Designing a nanobody against a Chlorobium C40 family peptidase

This site on a C40 family peptidase from Chlorobium is mostly loops, where oily side chains lie among backbone polar groups and charged residues. A binder must cover the oily parts while compensating any polar group it strips of water.

Target sequence: MAAVLPVKVSGQSMERLFTAVRERLGTAYRWGGTALDGFDCSGFVQYLYEDSFQLLMPRTSSDMATLGEVVPRKQLKPGDLVFFSNGGKTIDHVGVYMGENSFAHVSTSRGVRVDRLDSRYFDKRYACAARIIKRK

Starting nanobody: QVKLQESGGGLVQPGGSLRLSCASSVPISSFFATGWYRQAPGKQRELVAGIYNTGVTTYADSVKGRFTISRDDAKNTVFLQMNSLTTEDTAVYYCNAQNIDDDDQIPYWGQGTQVTVSS

Folding the sequences together gives this model.
Amino acid sequence: MAAVLPVKVSGQSMERLFTAVRERLGTAYRWGGTALDGFDCSGFVQYLYEDSFQLLMPRTSSDMATLGEVVPRKQLKPGDLVFFSNGGKTIDHVGVYMGENSFAHVSTSRGVRVDRLDSRYFDKRYACAARIIKRK
Amino acid sequence: QVKLQESGGGLVQPGGSLRLSCASSVPISSFFATGWYRQAPGKQRELVAGIYNTGVTTYADSVKGRFTISRDDAKNTVFLQMNSLTTEDTAVYYCNAQNIDDDDQIPYWGQGTQVTVSS
Repeated sequence: MAAVLPVKVSGQSMERLFTAVRERLGTAYRWGGTALDGFDCSGFVQYLYEDSFQLLMPRTSSDMATLGEVVPRKQLKPGDLVFFSNGGKTIDHVGVYMGENSFAHVSTSRGVRVDRLDSRYFDKRYACAARIIKRK
Repeated sequence: QVKLQESGGGLVQPGGSLRLSCASSVPISSFFATGWYRQAPGKQRELVAGIYNTGVTTYADSVKGRFTISRDDAKNTVFLQMNSLTTEDTAVYYCNAQNIDDDDQIPYWGQGTQVTVSS
């Protein structure tokens, strides 16, 4: 039983990812949201991956976590998915690693934003990471 | 050249069922994902369901619980079982496959099959 092999993407596709994140900063959180008028956490990842790589992503963070190759935290690269558990064993939050120990996600109170993995809040909640794309 | 051929569309009454097939000229396992999109007149094409080469599936909220996507690797075919159909499901259904090869290739599309739900 093999994980999905990472999809090879160009530097231009990675620039689309960074641009999409910048353009969406501050977009409001909306439960069940997958569109530009509001996102939930997995809806934002779906948007970024469709916009940047033309890739279909599963609707839920739990399904995303099982899709790609498991990535050790020390080996994160931009585009990798990072997953969090809010005090439980179940993954309930996802973001996209941007490099420099930072990730893009949707905060329920602040909308789309970039936060640091090593902040007290997210470091404590960090669960795992998965790789769907890699630079060619 | 990858080719996708849809079949199984047709006319059906509300509450009925249809099963769509998408035959691939190459192994389904060679794709990142295979899925179904639909487009009703005057509307944008929308995702209906997808299945990944790991077996993970995803569904649009509007079809969840009524539609089931599956695949048969020996037949190079992906299926969409559609139950409890309503007039809102009337559309052309397109098979789509997403490659894992280099060079940011665009997805492959079938020609589409018409599904019409009417009383």

Numbering is sequential along each chain rather than by an antibody scheme. All structures and binding outcomes here are computed predictions, and none has been measured. Each trial edits the incumbent, the best nanobody so far, and is compared with it.

What does Y52F+D101M, in CDR2 and CDR3, do to the starting design? Computed binding goes up, and this becomes the incumbent. Binder Phe52 keeps the tyrosine's packing on target Leu56, Met57, Pro58 and Leu67 but gives up hydrogen bonding to the backbone there. Binder residue 101 only grazes target Lys8, before and after. A purely nonpolar ring may suit this patch, though either edit could be responsible.

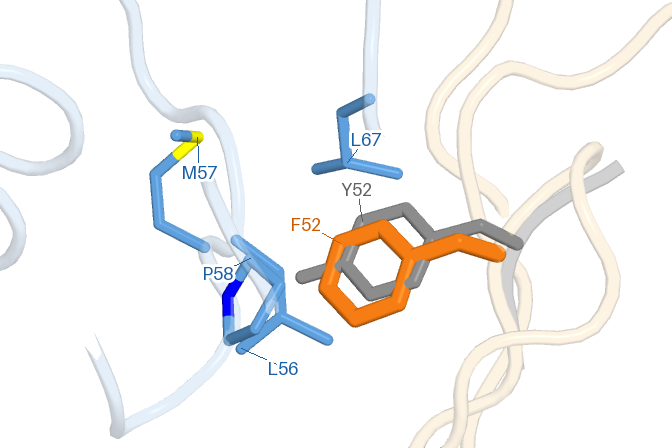
Y52F beside target Leu56, Met57, Pro58 and Leu67, with the old side chain gray, the new one orange and target residues blue. Each close-up shows one of several predicted models, with close polar atoms joined by dashes; the text counts only contacts that most of the models share.

How does N53Q+V56I, both in CDR2, fare? It is expected to enhance affinity, and both edits are carried forward. Binder residue 53 still brushes target Val4, and binder Ile56 meets target Pro58 and Asp63 as valine did. Each side chain gains a carbon, but the unchanged contacts do not explain the gain.

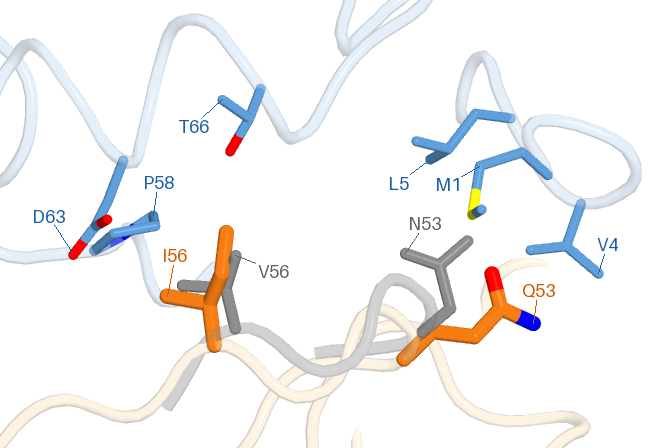
N53Q+V56I with target residues including Val4, Pro58 and Asp63.

What follows from F52V+D104Q, in CDR2 and CDR3? This variant is far less likely to bind, by the model. Binder Val52 reaches target Pro58 and Leu67 but no longer Leu56 or Met57, while binder Gln104 loses the aspartate's faint touch on target Lys8 and Ser10. The lost ring is a plausible cause, though the edits are not separated here.

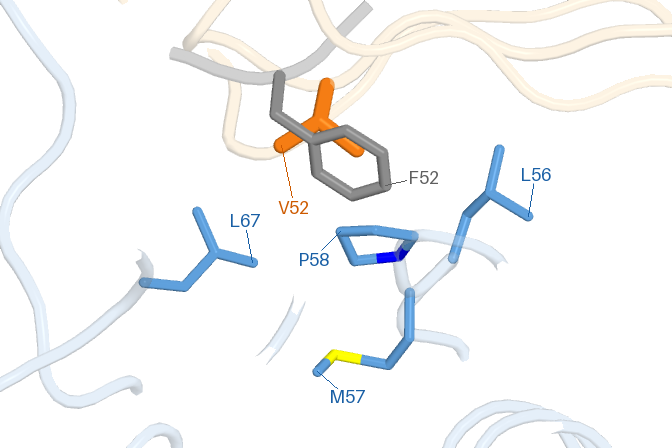
F52V with target Leu56, Met57, Pro58 and Leu67.

What about F52Y+P107A, in the same two loops? It is predicted to destabilize the complex greatly. Binder Tyr52 regains its hydrogen bonding to the backbone of target Leu56 and Met57, but binder Ile56 slips off target Pro58 and binder Thr58 off target Leu56. Binder residue 107 has no lasting contact either way, although removing proline could loosen CDR3.

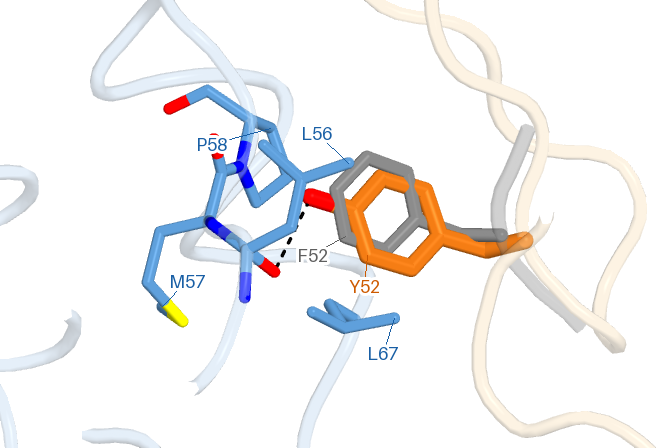
F52Y with target Leu56, Met57, Pro58 and Leu67.

What happens when D103N removes a charge from CDR3? Computed binding stays about level, and the incumbent remains. Binder Asp103 rests against target Lys136, whereas asparagine only skims Lys8 and Lys136. The charge appears to add little in this pose.

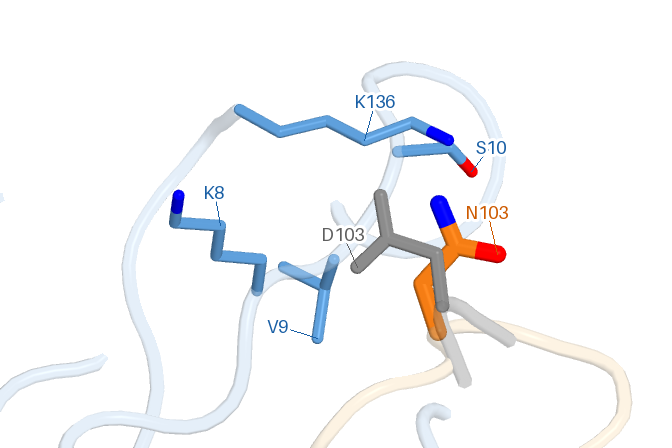
D103N near target Lys8, Val9, Ser10 and Lys136.

How does CDR1 respond to A33P? The edit is expected to reduce affinity. Binder Pro33 presses on target Leu55 and Leu56, where alanine hardly reached Leu56. However, binder Phe32 leaves target Leu5, and binder Gln98 loses its hydrogen bond to the target's Leu56 backbone. Proline's rigid ring may win local contact at its neighbors' expense.

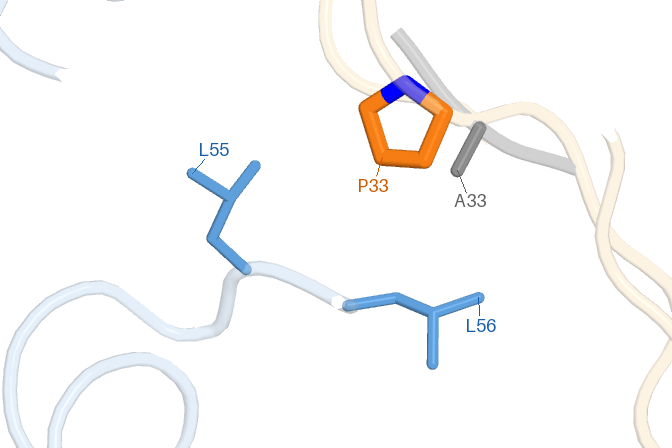
A33P beside target Leu55 and Leu56.

What is the effect of D104N in CDR3? Predicted affinity is essentially unchanged, and the edit is not kept. Slight contact with target Lys8 and Ser10 disappears, suggesting that binder Asp104 is peripheral here.

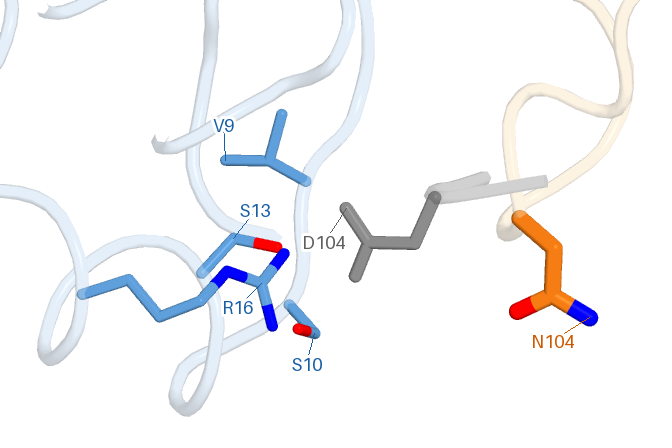
D104N near target Val9, Ser10, Ser13 and Arg16.

What does F52M do in CDR2? Computed binding goes down. Binder Met52 holds target Pro58 and Leu67 but misses Leu56 and Met57. Methionine is also hydrophobic, so the ring's broad, flat shape probably matters.

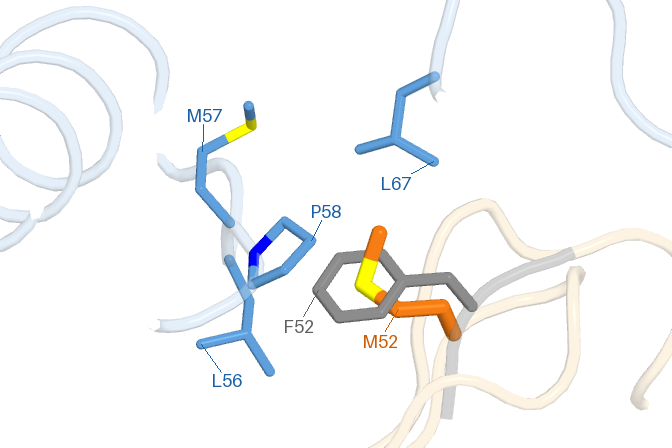
F52M with target Leu56, Met57, Pro58 and Leu67.

How does the CDR2 pair F52Y+I56T compare? The model makes it much less likely to bind. Binder Tyr52 again bonds to the target backbone, while the smaller, more polar binder Thr56 keeps target Asp63 but loses Pro58. As in the previous tyrosine trial, binder Thr58 leaves target Leu56 for Pro58 and the Arg59 backbone. The added hydrogen bonds may not repay the altered packing.

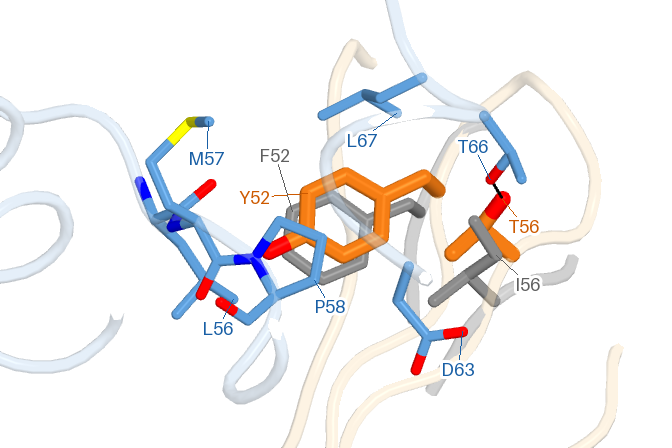
F52Y+I56T with target residues including Leu56, Met57, Pro58 and Asp63.

What comes of T58P, at the end of CDR2? It is expected to reduce affinity sharply. Binder Thr58 lies against target Leu56, but the proline variant cannot be placed reliably. Proline lacks a backbone NH and may distort this part of the nanobody.

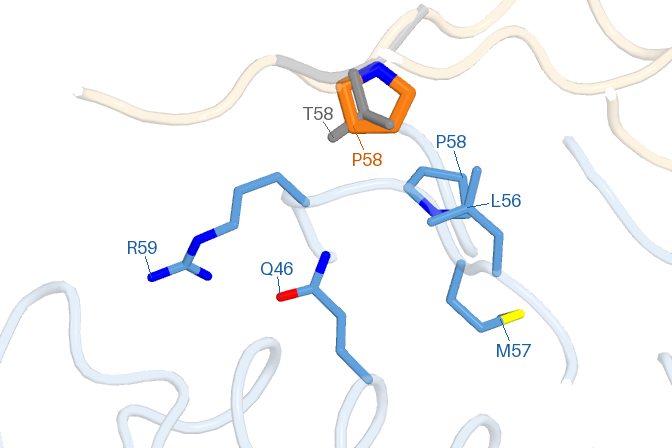
T58P laid onto the earlier design's pose, near target Gln46, Leu56, Met57, Pro58 and Arg59.

Where does T58I+I100A, in CDR2 and CDR3, lead? Computed binding hardly moves, so the incumbent stays. Binder Ile58 extends from target Leu56 to Pro58 and Arg59. Binder Ala100 gives up isoleucine's packing on target Val4 and Val7, only brushing Pro6 and Val7. A gain and a loss may cancel, or both edits may matter little.

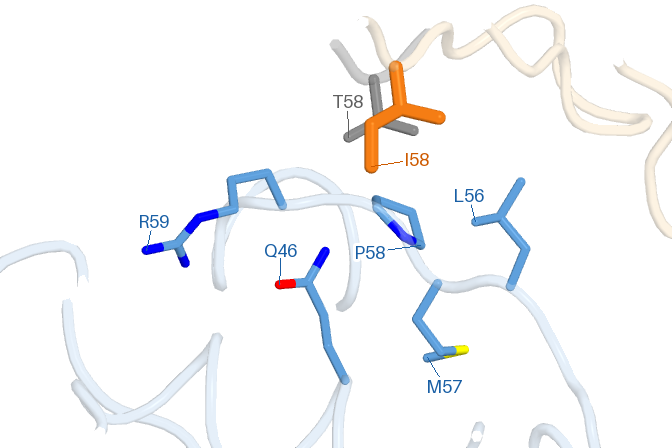
T58I with target Gln46, Leu56, Met57, Pro58 and Arg59.

What does F52V do on its own? It is predicted to destabilize the complex. Binder Val52 retains only target Pro58, losing Leu56, Met57 and Leu67. New contacts elsewhere, including a hydrogen bond from binder Tyr37 to target Glu50, apparently cannot replace the ring.

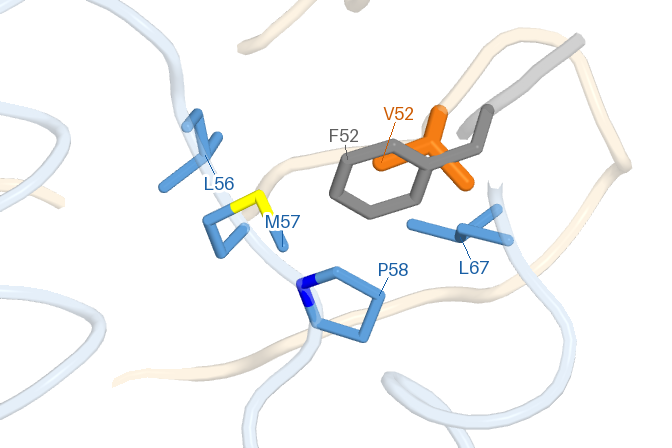
F52V alone, with target Leu56, Met57, Pro58 and Leu67.

How does CDR3 take Q98K+D104H? Computed binding falls steeply, and no dependable pose emerges. In the incumbent, binder Gln98 lies on target Leu55 and Leu56 and hydrogen-bonds to the Leu56 backbone, while binder Asp104 is marginal. A lysine charge beside those leucines could be costly, but histidine may contribute too.

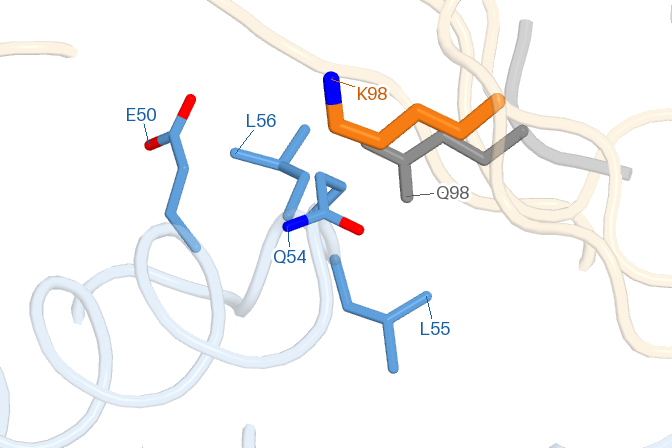
Q98K with target Glu50, Gln54, Leu55 and Leu56.

What results from F32P+I56W, in CDR1 and CDR2? This design is far less likely to bind, by the model, and its placement is uncertain. The edits remove binder Phe32, which covers target Leu5, Leu55, Leu67 and Ile132, and enlarge the side chain facing target Pro58 and Asp63. Lost hydrophobic cover or crowding could each explain it.

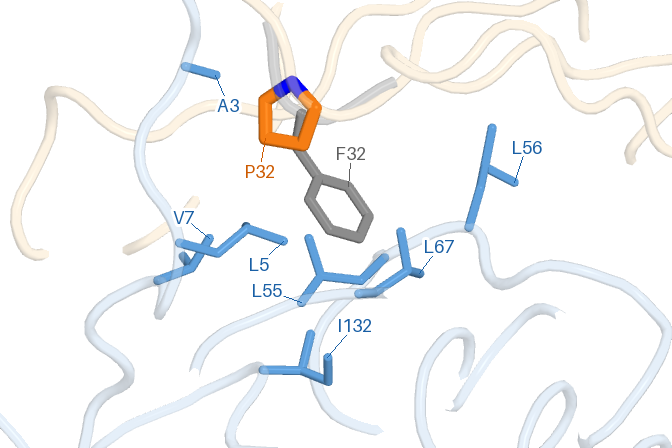
F32P with target residues including Leu5, Leu55, Leu67 and Ile132.

What happens with F52Y+T58I in CDR2? The pair is expected to reduce affinity greatly, with no trustworthy pose. Both binder positions face target Leu56 in the incumbent. Since T58I is tolerated alongside I100A, and every return to tyrosine fares badly, the hydroxyl is suspect, although F52Y is never tried alone.

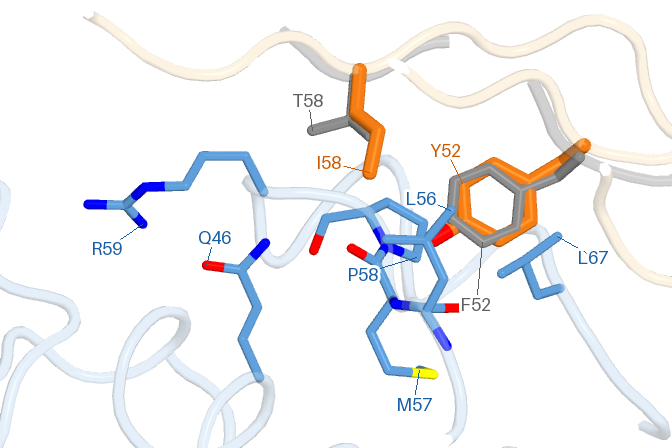
F52Y+T58I with target residues including Leu56, Met57, Pro58 and Arg59.

How does F52N+I56R, in the same loop, perform? Computed binding drops a long way, and the model finds no convincing pose. Both nonpolar side chains flanking target Pro58 become polar, probably sacrificing their packing. Nothing shows binder Arg56 pairing with nearby target Asp63.

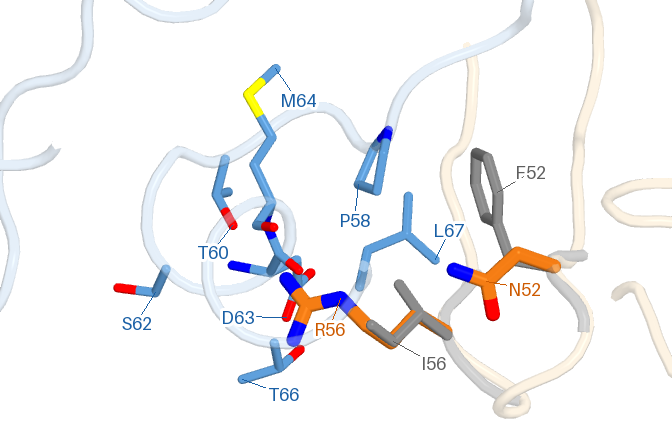
F52N+I56R laid onto the earlier design's pose, near target residues including Pro58, Asp63 and Leu67.

What does Q105L do in CDR3? It is predicted to stabilize the complex greatly and becomes the incumbent. Binder Gln105 has no consistent contact, whereas leucine settles against target Leu55, a good nonpolar match. The pose also shifts: binder Phe32 and Gln53 engage the target's N-terminus, both binder phenylalanines (32 and 52) leave target Leu67, and Phe32 leaves target Ile132. The gain may come from this reseating as well as from the new contact.

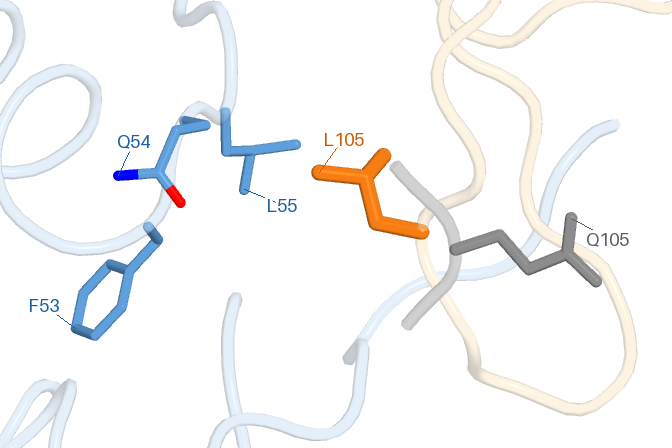
Q105L near target Phe53, Gln54 and Leu55, with the old binder laid onto the new pose.

The best design overall carries Y52F+N53Q+V56I+D101M+Q105L. By the model, it is far more likely to bind than the start, and its interface is confidently predicted.

Final nanobody: QVKLQESGGGLVQPGGSLRLSCASSVPISSFFATGWYRQAPGKQRELVAGIFQTGITTYADSVKGRFTISRDDAKNTVFLQMNSLTTEDTAVYYCNAQNIMDDDLIPYWGQGTQVTVSS

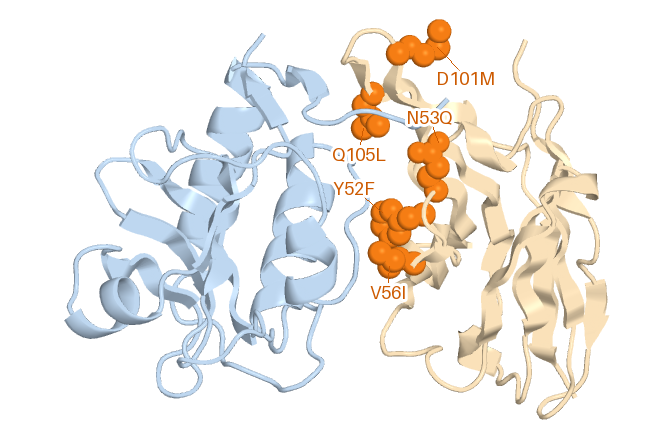
The final complex, with the target pale blue, the binder pale orange and side chains that differ from the start as orange spheres.

The predictions favor nonpolar cover for the target's loop from Leu55 to Pro58. On the binder, that means phenylalanine at 52 over target Leu56, Met57 and Pro58, and leucine at 105 against target Leu55. Binder Phe32 and Ile100 cover the target's N-terminal stretch, while binder Leu47 and Thr58 flank target Leu56. Isoleucine at binder 56 belongs to a favored pair, though its own share is unknown.

Polar groups complete the modelled interface. Binder Gln98 bonds to the backbone of target Gln54 and Leu56, binder Gln53 to that of target Met1 and Ala3, and binder Tyr37 to target Glu50. Binder Asp61, Asp103 and Asp104 form salt bridges with target Arg30, Lys134 and Lys8, respectively, whose value in the final pose is untested.

The predictions disfavor valine or methionine at binder 52 and proline at binder 33 or 58. On the weaker evidence of paired edits, they also argue against tyrosine or asparagine at binder 52, proline at 32, lysine at 98, and polar or very bulky side chains at 56.